# Minibinder design review: Transposase

The target is Transposase.

Target sequence: MDILRHSYRKKGQIEFWFDEFPHSPAVLTPIRHYYFVRYVKWSRHDPPVTRKDLEKMEILANTMLGTLQDYRKRKAYKSPLS

Starting binder: SKEELKKLVKKTFIDFWRILVKKQGNEEDVIEYAEEKGDELAEAAADGDEEAIEVAEEIAEELAELA

Backbone model:
């Protein structure tokens, strides 16, 4: 999965198009110090979006935006096993 | 209260996701994702994160537009 393009929205939101879902942009929104997929504008011409796809989209977007370290830290804070 | 705010934010986020993913037919897998992200958004909003509060408000507005 690779990013095709992105477009900026109001309130710091960013739309990302991915090669596996060329008709179904994902809207990413800032939270704390990273971004998460707020929703996907899913098109019936694209395959269904899975949880694994959403996680890949978040990793790719946060990598491009320079927030991947903060994104990964959010899971460490949520883990009860530390 | 912070707990009431968390419940409202999470419910709004999940309701929004249910409407959008209904069309693709793989709702259960994606709803688990939405529950995790809804918890993250709710906790940030309860902690006073201005971006999280604005996102929650915008989701509520868009949910009303989708209805």
């Amino acid at each position: 999965m690779d990013i095709l393009r992105h477009s900026y929205r109001k309130k710091g939101q960013i739309e990302f198009w991915f090669d596996e879902f060329p008709h179904s942009p994902a809207v990413l929104t800032p939270i704390r110090h990273y971004y998460f997929v707020r929703y996907v504008k899913w098109s019936r011409h694209d395959p269904p979006v899975t949880r694994k796809d959403l996680e890949k989209m978040e990793i790719l977007a946060n990598t491009m935006l320079g927030t991947l370290q903060d994104y990964r830290k959010r899971k460490a804070y949520k883990s009860p096993l530390s | 209260s912070k707990e009431e705010l968390k419940k409202l934010v999470k419910k709004t986020f999940i309701d929004f996701w249910r409407i959008l993913v209904k069309k693709q037919g793989n709702e259960e897998d994606v709803i688990e994702y939405a529950e995790e992200k809804g918890d993250e958004l709710a906790e940030a909003a309860a902690d006073g994160d201005e971006e999280a509060i604005e996102v929650a408000e915008e989701i509520a507005e868009e949910l009303a537009e989708l209805a």

None of these binders has been made or tested, so all structures and effects on binding are computed predictions.

## Helix 2 and its neighbours

The first variant changes binder Lys23 to Arg and Lys37 to Phe. Lys23 rests on target Trp42, while Lys37 lies against target Phe36 and pairs with target Glu58. When these mutations are applied, contact with the target should weaken. No reliable pose emerges to explain why, and the starting design remains the current lead.

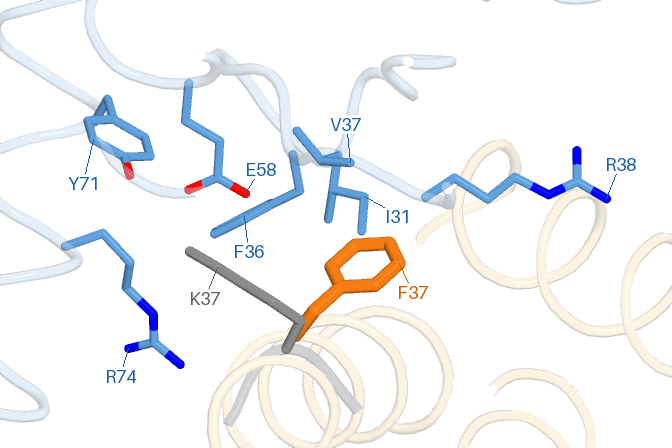
Binder Lys37 to Phe, with the old side chain gray, the new one orange, and target residues including Phe36, Glu58 and Arg74 blue. Only one of the repeated predictions is pictured each time, with dashes for its possible hydrogen bonds; a bond that most other predictions lack is treated as absent in the text.

Binder Lys37 to Arg comes with Val55 to Thr, where the valine touches target Thr29 and Arg38. Incorporating both is predicted to boost affinity, and this becomes the current lead. Arg37 keeps the lysine's contacts, and Thr55 hydrogen-bonds to target Thr29. Adding a hydroxyl with little change in shape plausibly suits that polar neighbour, though either mutation could be responsible.

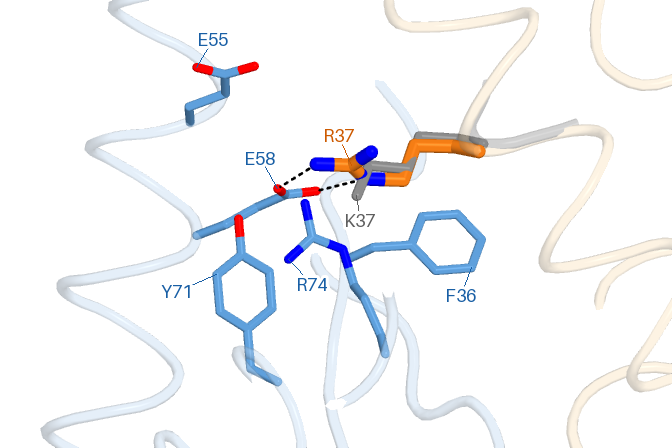
Binder Lys37 to Arg beside target Phe36, Glu58 and Arg74.

Next come binder Phe13 to Glu, Glu40 to Asp, Asp47 to Val and Glu62 to Tyr. Phe13 touches target Phe36, and the three acids pair with target Arg74, Arg32 and Arg38, respectively. This variant is thought to leave the binder far less able to bind, and is dropped. Its pose is too uncertain to read, but losing an aromatic contact while disturbing salt bridges could be costly.

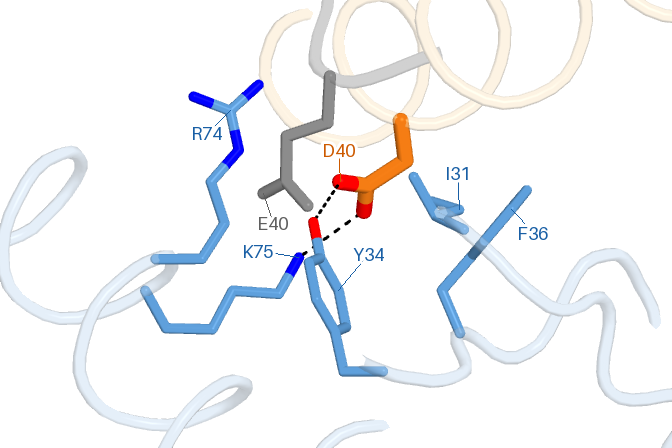
Binder Glu40 to Asp near target Tyr34, Phe36 and Arg74.

Another variant combines binder Glu32 to Asp, Asp39 to Ser, Leu41 to Phe and Glu58 to Asp. In order, the old residues graze target Arg51, pair with target Lys78, cover target Ile31 and Phe36, and bond to target Gln13 and Arg38. The set probably impairs binding and is not kept. Ser39 loses the salt bridge, the shorter Asp58 turns to target Lys11, and Phe41 extends to target Thr29. Lost charge pairing or added bulk may be responsible.

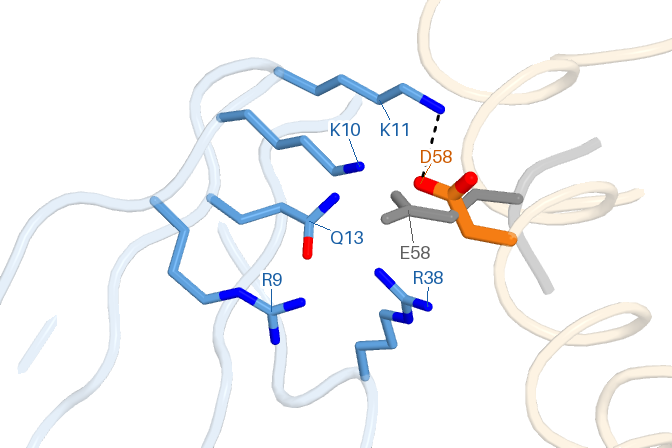
Binder Glu58 to Asp among target Lys11, Gln13 and Arg38.

## The rim near target Pro30 and Trp42

Binder Glu43 to Asp, Glu51 to Asn, Glu54 to Asp and Ile59 to Val all shorten side chains. Glu43 and Glu54 only brush target Arg32 and Lys11, while Glu51 and Ile59 rest on target Pro30 and Arg38. Introduced into the binder, these mutations give an improved predicted affinity and are carried forward. Asp54 settles against target Lys11, and the other three keep their partners. Smaller residues may let the helices sit closer.

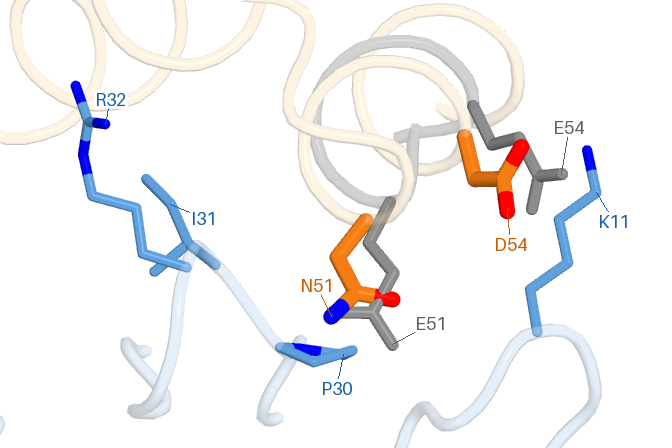
Binder Glu51 to Asn and Glu54 to Asp near target Lys11 and Pro30.

The binder next takes Asn26 to Asp, Glu40 to Gln and Leu41 to Phe. Asn26 hydrogen-bonds to the backbone of target Val49, Glu40 bonds to target Tyr34 and Arg74, and Leu41 touches target Phe36. With these in place, modelled binding is weaker than for the current lead. Phe41 reaches more surface, but Asp26 and Gln40 lose those polar bonds, which the extra contact apparently cannot replace.

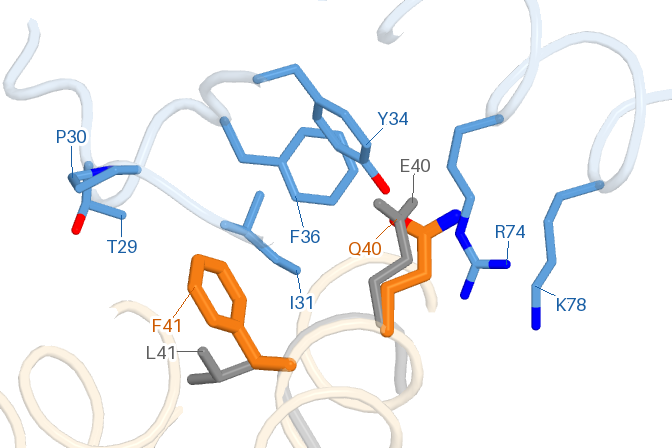
Binder Glu40 to Gln and Leu41 to Phe facing target Ile31, Tyr34, Phe36 and Arg74.

Binder Val21 to Gly, Lys23 to Arg, Glu36 to Asp and Asp49 to Asn follow. Val21 touches target Trp42, Lys23 now has no stable partner, Glu36 sits near target Glu55, and Asp49 bonds to the backbone of target Arg32. When all four are applied, contact with the target should strengthen, making this the current lead. Arg23 and Leu20 take over at target Trp42, while Asp36 stays clear of target Glu55. Arginine lying against the indole and reduced repulsion between acids are both plausible gains.

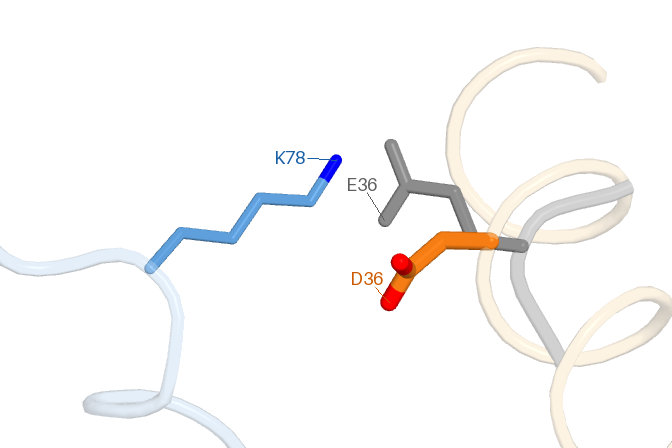
Binder Glu36 to Asp, shown with target Lys78.

## The central strand and target Arg51

This variant changes binder Phe13 to Trp, Ala44 to Ser, Asn51 to Val and Val59 to Asn. Phe13 meets target Phe36, Ala44 target Ile31 and Arg32, Asn51 target Pro30, and Val59 target Arg38. Incorporating the set is expected to reduce affinity sharply, so it is discarded. Trp13 shifts to target Arg38, while Ser44 and Asn59 trade packing for hydrogen bonds. Such bonds may not repay the cost of pulling polar groups out of water.

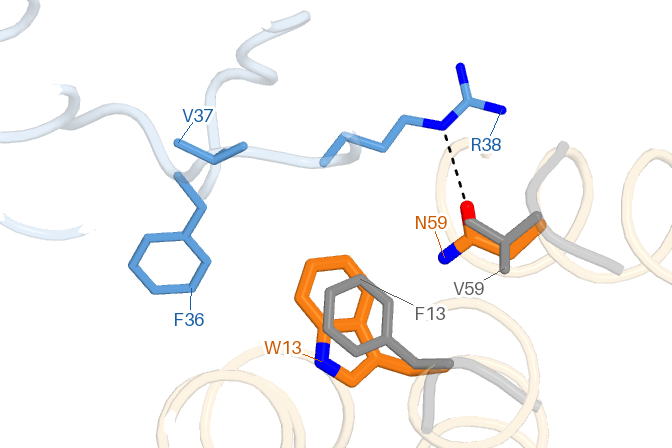
Binder Phe13 to Trp and Val59 to Asn over target Phe36, Val37 and Arg38.

Binder Leu20 to Phe, Tyr33 to Asp and Ala44 to Val are tried together. Leu20 touches target Trp42, and Ala44 target Ile31 and Arg32. Tyr33 lies on target Arg51 and Leu54, hydrogen-bonding to target Glu58 and the backbone of target Val37. The variant is thought to be much less able to bind than the current lead. Phe20 gains contacts and Val44 keeps its partners, but Asp33 reaches only target Arg51, and binder Trp17 loses target Val37 and Arg38. Removing the tyrosine likely loosens the centre.

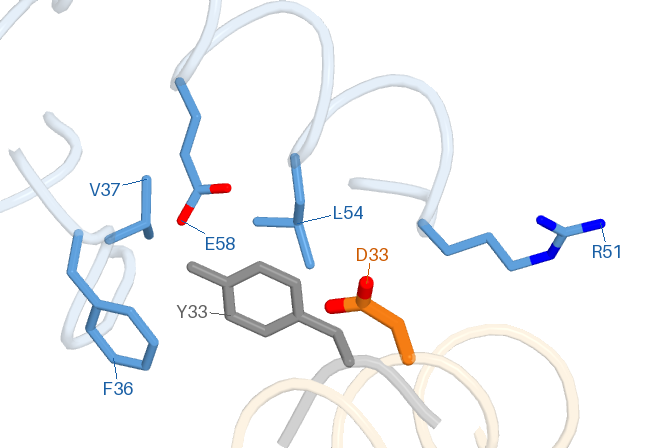
Binder Tyr33 to Asp among target Val37, Arg51, Leu54 and Glu58.

Binder Asp29 to Ala is paired with Leu41 to Asn. Asp29 hydrogen-bonds to the backbone of target Arg51, and Leu41 covers target Ile31 and Phe36. The pair probably impairs binding severely and is set aside. Ala29 bonds only through its own backbone, and Asn41 loses target Phe36. Either the missing carboxylate at the start of a target helix or the lost hydrophobic cover could explain it.

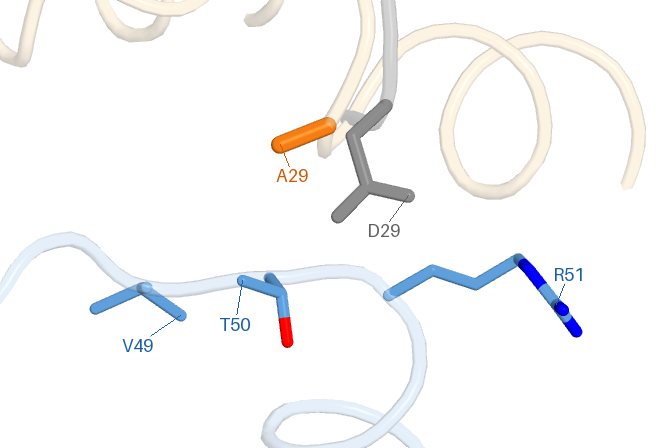
Binder Asp29 to Ala beside target Val49, Thr50 and Arg51.

Binder Glu32 to Lys and Tyr33 to Gln replace an acid paired with target Arg51 and the tyrosine bonded to target Val37 and Glu58. Introduced together, they give a badly compromised predicted affinity, and neither is kept. Lys32 puts positive charge beside the arginine, and Gln33 makes neither of the tyrosine's hydrogen bonds. Repulsion and shorter reach may both contribute.

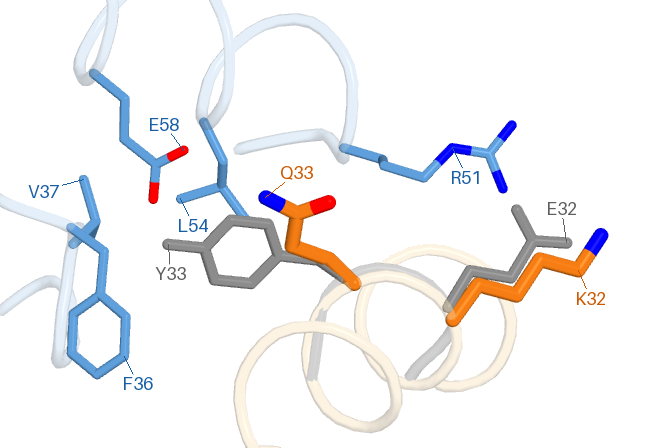
Binder Tyr33 to Gln and Glu32 to Lys near target Val37, Arg51 and Glu58.

## Around target Arg38 and Arg74

Here the binder receives Phe13 to Glu, Asp43 to Gly, Glu58 to Gln and Glu62 to Asp. Phe13 contacts target Phe36, Asp43 skims target Arg32, and both glutamates pair with target Arg38. With these in place, computed binding is weaker than for the current lead. Gln58 and Asp62 still engage target Arg38, but binder Trp17 lets go of it and Glu13 finds no lasting partner. Loss of the phenyl ring is a reasonable suspect.

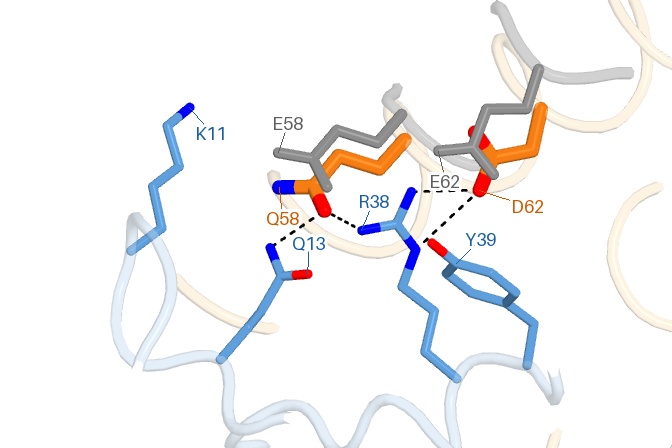
Binder Glu58 to Gln and Glu62 to Asp near target Gln13, Arg38 and Tyr39.

Binder Asn26 to Thr accompanies Arg37 to His. Asn26 bonds to the backbone of target Val49, while Arg37 engages target Phe36, Glu58 and Tyr71. When both mutations are applied, contact with the target should weaken, so the current lead stands. Thr26 preserves the backbone bond. His37 loses target Tyr71 and only hydrogen-bonds to target Glu58, suggesting that this site prefers a long, positive side chain.

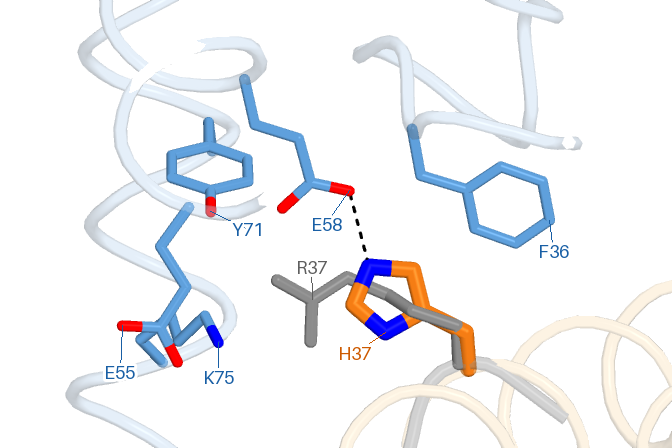
Binder Arg37 to His among target Phe36, Glu58 and Tyr71.

The next binder mutations are Leu20 to Ile, Asn51 to His, Asp54 to Ala and Glu58 to Asn. Leu20 and Asn51 touch target Trp42 and Pro30, and the acids pair with target Lys11 and Arg38. Incorporating them is predicted to leave affinity about the same, and they are not adopted. Ile20 moves to target Tyr39 and both salt bridges disappear. These bridges may be worth little, or new contacts between binder Asn49 and target Arg32 may compensate.

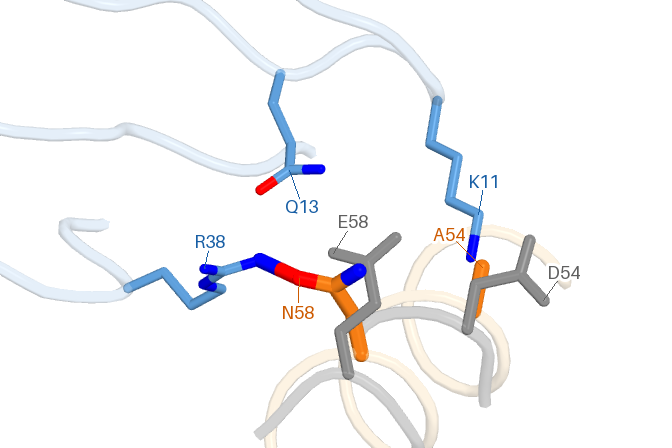
Binder Glu58 to Asn and Asp54 to Ala near target Lys11, Gln13 and Arg38.

A further variant carries binder Phe16 to Met, Gln24 to His, Glu40 to Trp and Asp54 to Glu. Phe16 touches target Tyr39, Gln24 and Glu40 hydrogen-bond to target Val49 and Tyr34, and Asp54 pairs with target Lys11. It is thought to leave the binder less able to bind, and is dropped. Met16 shifts to target Arg38, and Trp40 spreads over target Tyr34, Phe36 and Arg74. Those polar bonds are all lost, which may outweigh the added packing.

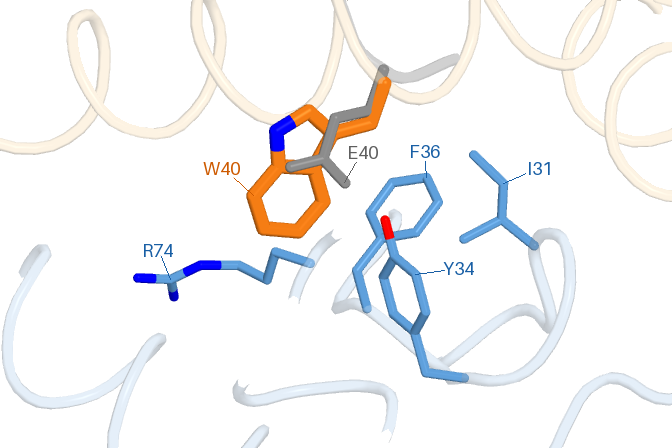
Binder Glu40 to Trp against target Tyr34, Phe36 and Arg74.

Binder Phe13 to Val, Arg37 to Tyr, Glu40 to Lys and Asp54 to Trp replace residues whose partners include target Phe36, Glu58, Tyr34 and Lys11, respectively. The combination probably impairs binding greatly and is not retained. Val13 loses touch, Tyr37 and Trp54 form no salt bridges, and Lys40 lies against target Arg74. Binder Leu41 and Ala44 also lose contacts, suggesting a poorer match in both charge and shape.

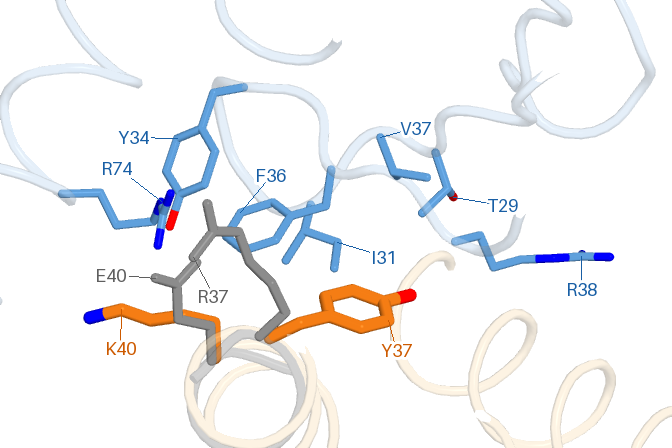
Binder Arg37 to Tyr and Glu40 to Lys near target Ile31, Phe36, Arg38 and Arg74.

## The flanks at target Tyr39 and Thr50

Binder Phe16 to Leu, Glu32 to Ala and Glu62 to Leu alter a ring resting on target Tyr39 and acids paired with target Arg51 and Arg38. Introduced into the binder, they give an improved computed affinity, and the variant becomes the current lead. Leu16 and Leu62 both meet target Tyr39, while Ala32 touches target Arg51. Nonpolar cover for the tyrosine may be worth more than the salt bridges given up.

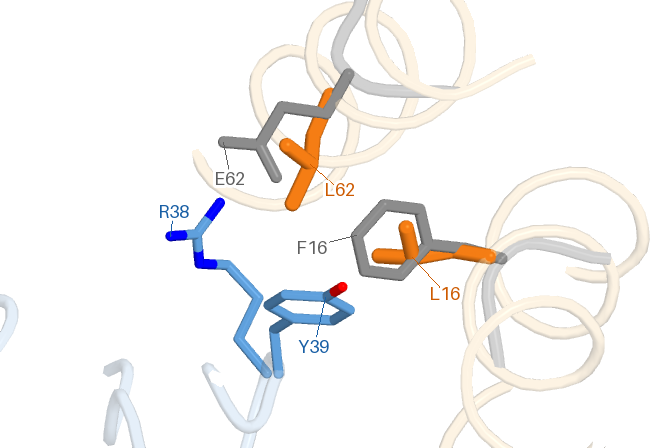
Binder Glu62 to Leu and Phe16 to Leu beside target Arg38 and Tyr39.

Binder Asp29 to Ala and Arg37 to Tyr are combined with Leu66 to Met. Asp29 bonds to the backbone of target Arg51, Arg37 bonds to target Glu58 and Tyr71, and Leu66 grazes target Tyr39. With these in place, predicted binding is far weaker than for the current lead. Ala29 again bonds only through its backbone, Tyr37 replaces the salt bridge with a hydrogen bond, and Met66 has no stable partner. The two lost charges are the likeliest causes.

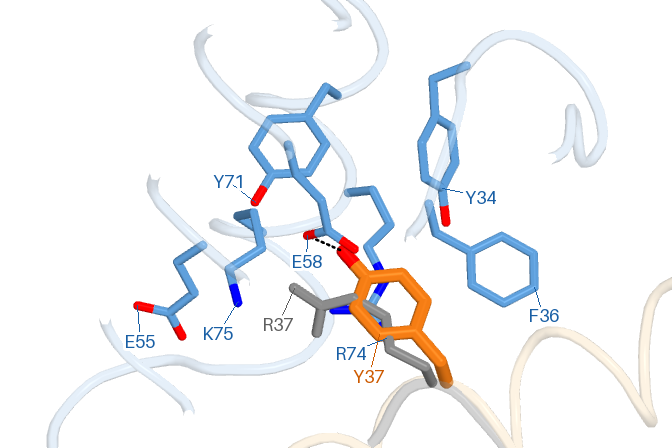
Binder Arg37 to Tyr among target Tyr34, Phe36, Glu58 and Arg74.

Binder Asp29 to Glu and Asp43 to Asn change residues that lie on target Thr50 and Arg51 and brush target Arg32, respectively. When they are applied, contact with the target should persist about unchanged, and the current lead stays. Asn43 remains peripheral, and Glu29 keeps the packing without the backbone hydrogen bond. Negative charge here may matter more than that particular bond.

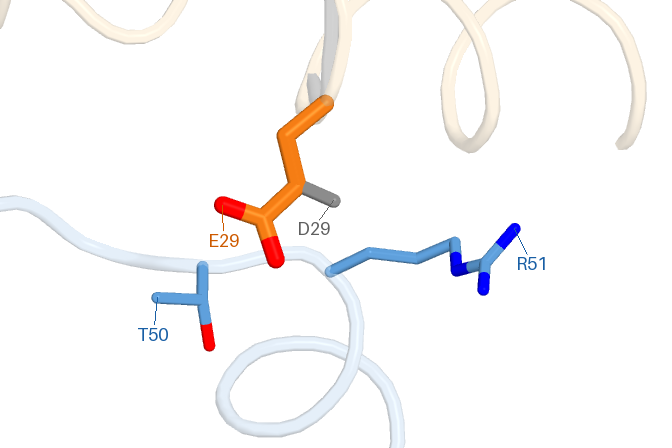
Binder Asp29 to Glu beside target Thr50 and Arg51.

## The whole interface

The best design is predicted to bind far better than the start. It carries Phe16 to Leu, Val21 to Gly, Lys23 to Arg, Glu32 to Ala, Glu36 to Asp, Lys37 to Arg, Glu43 to Asp, Asp49 to Asn, Glu51 to Asn, Glu54 to Asp, Val55 to Thr, Ile59 to Val and Glu62 to Leu.

Final binder: SKEELKKLVKKTFIDLWRILGKRQGNEEDVIAYAEDRGDELADAAADGNENAIDTAEEVAELLAELA

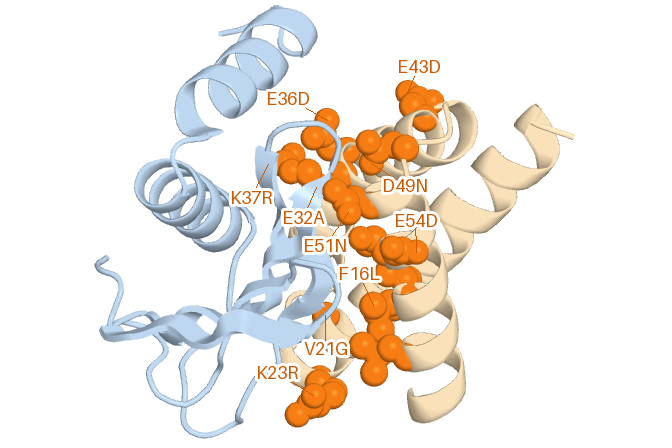
The final complex, with the target pale blue, the binder pale orange and side chains that differ from the start as orange spheres.

The predictions favor an aromatic centre of binder Phe13, Trp17 and Tyr33 along the target strand from Phe36 to Val40, with the latter two hydrogen-bonding to its backbone. Around it they favor a long cation at binder position 37 for target Glu58, an acid at 29 near target Arg51, and glutamate at 40 for target Tyr34 and Arg74.

Modest nonpolar side chains suit the flanks in these models: binder Leu41 and Ala44 over target Ile31, Val59 on target Arg38, and Leu16 and Leu62 on target Tyr39. Binder Leu20, Arg23 and Gln24 cover target Trp42, and Thr55 offers a hydroxyl to target Thr29. The salt bridges from binder positions 32, 54, 58 and 62 appear negotiable.

Every variant changes several residues, so single-position preferences remain inferences. With that caution, the predictions favor avoiding rings at binder positions 37 and 41, alanine at 29, positive charge at 32 or 40, and replacement of Phe13 or Tyr33.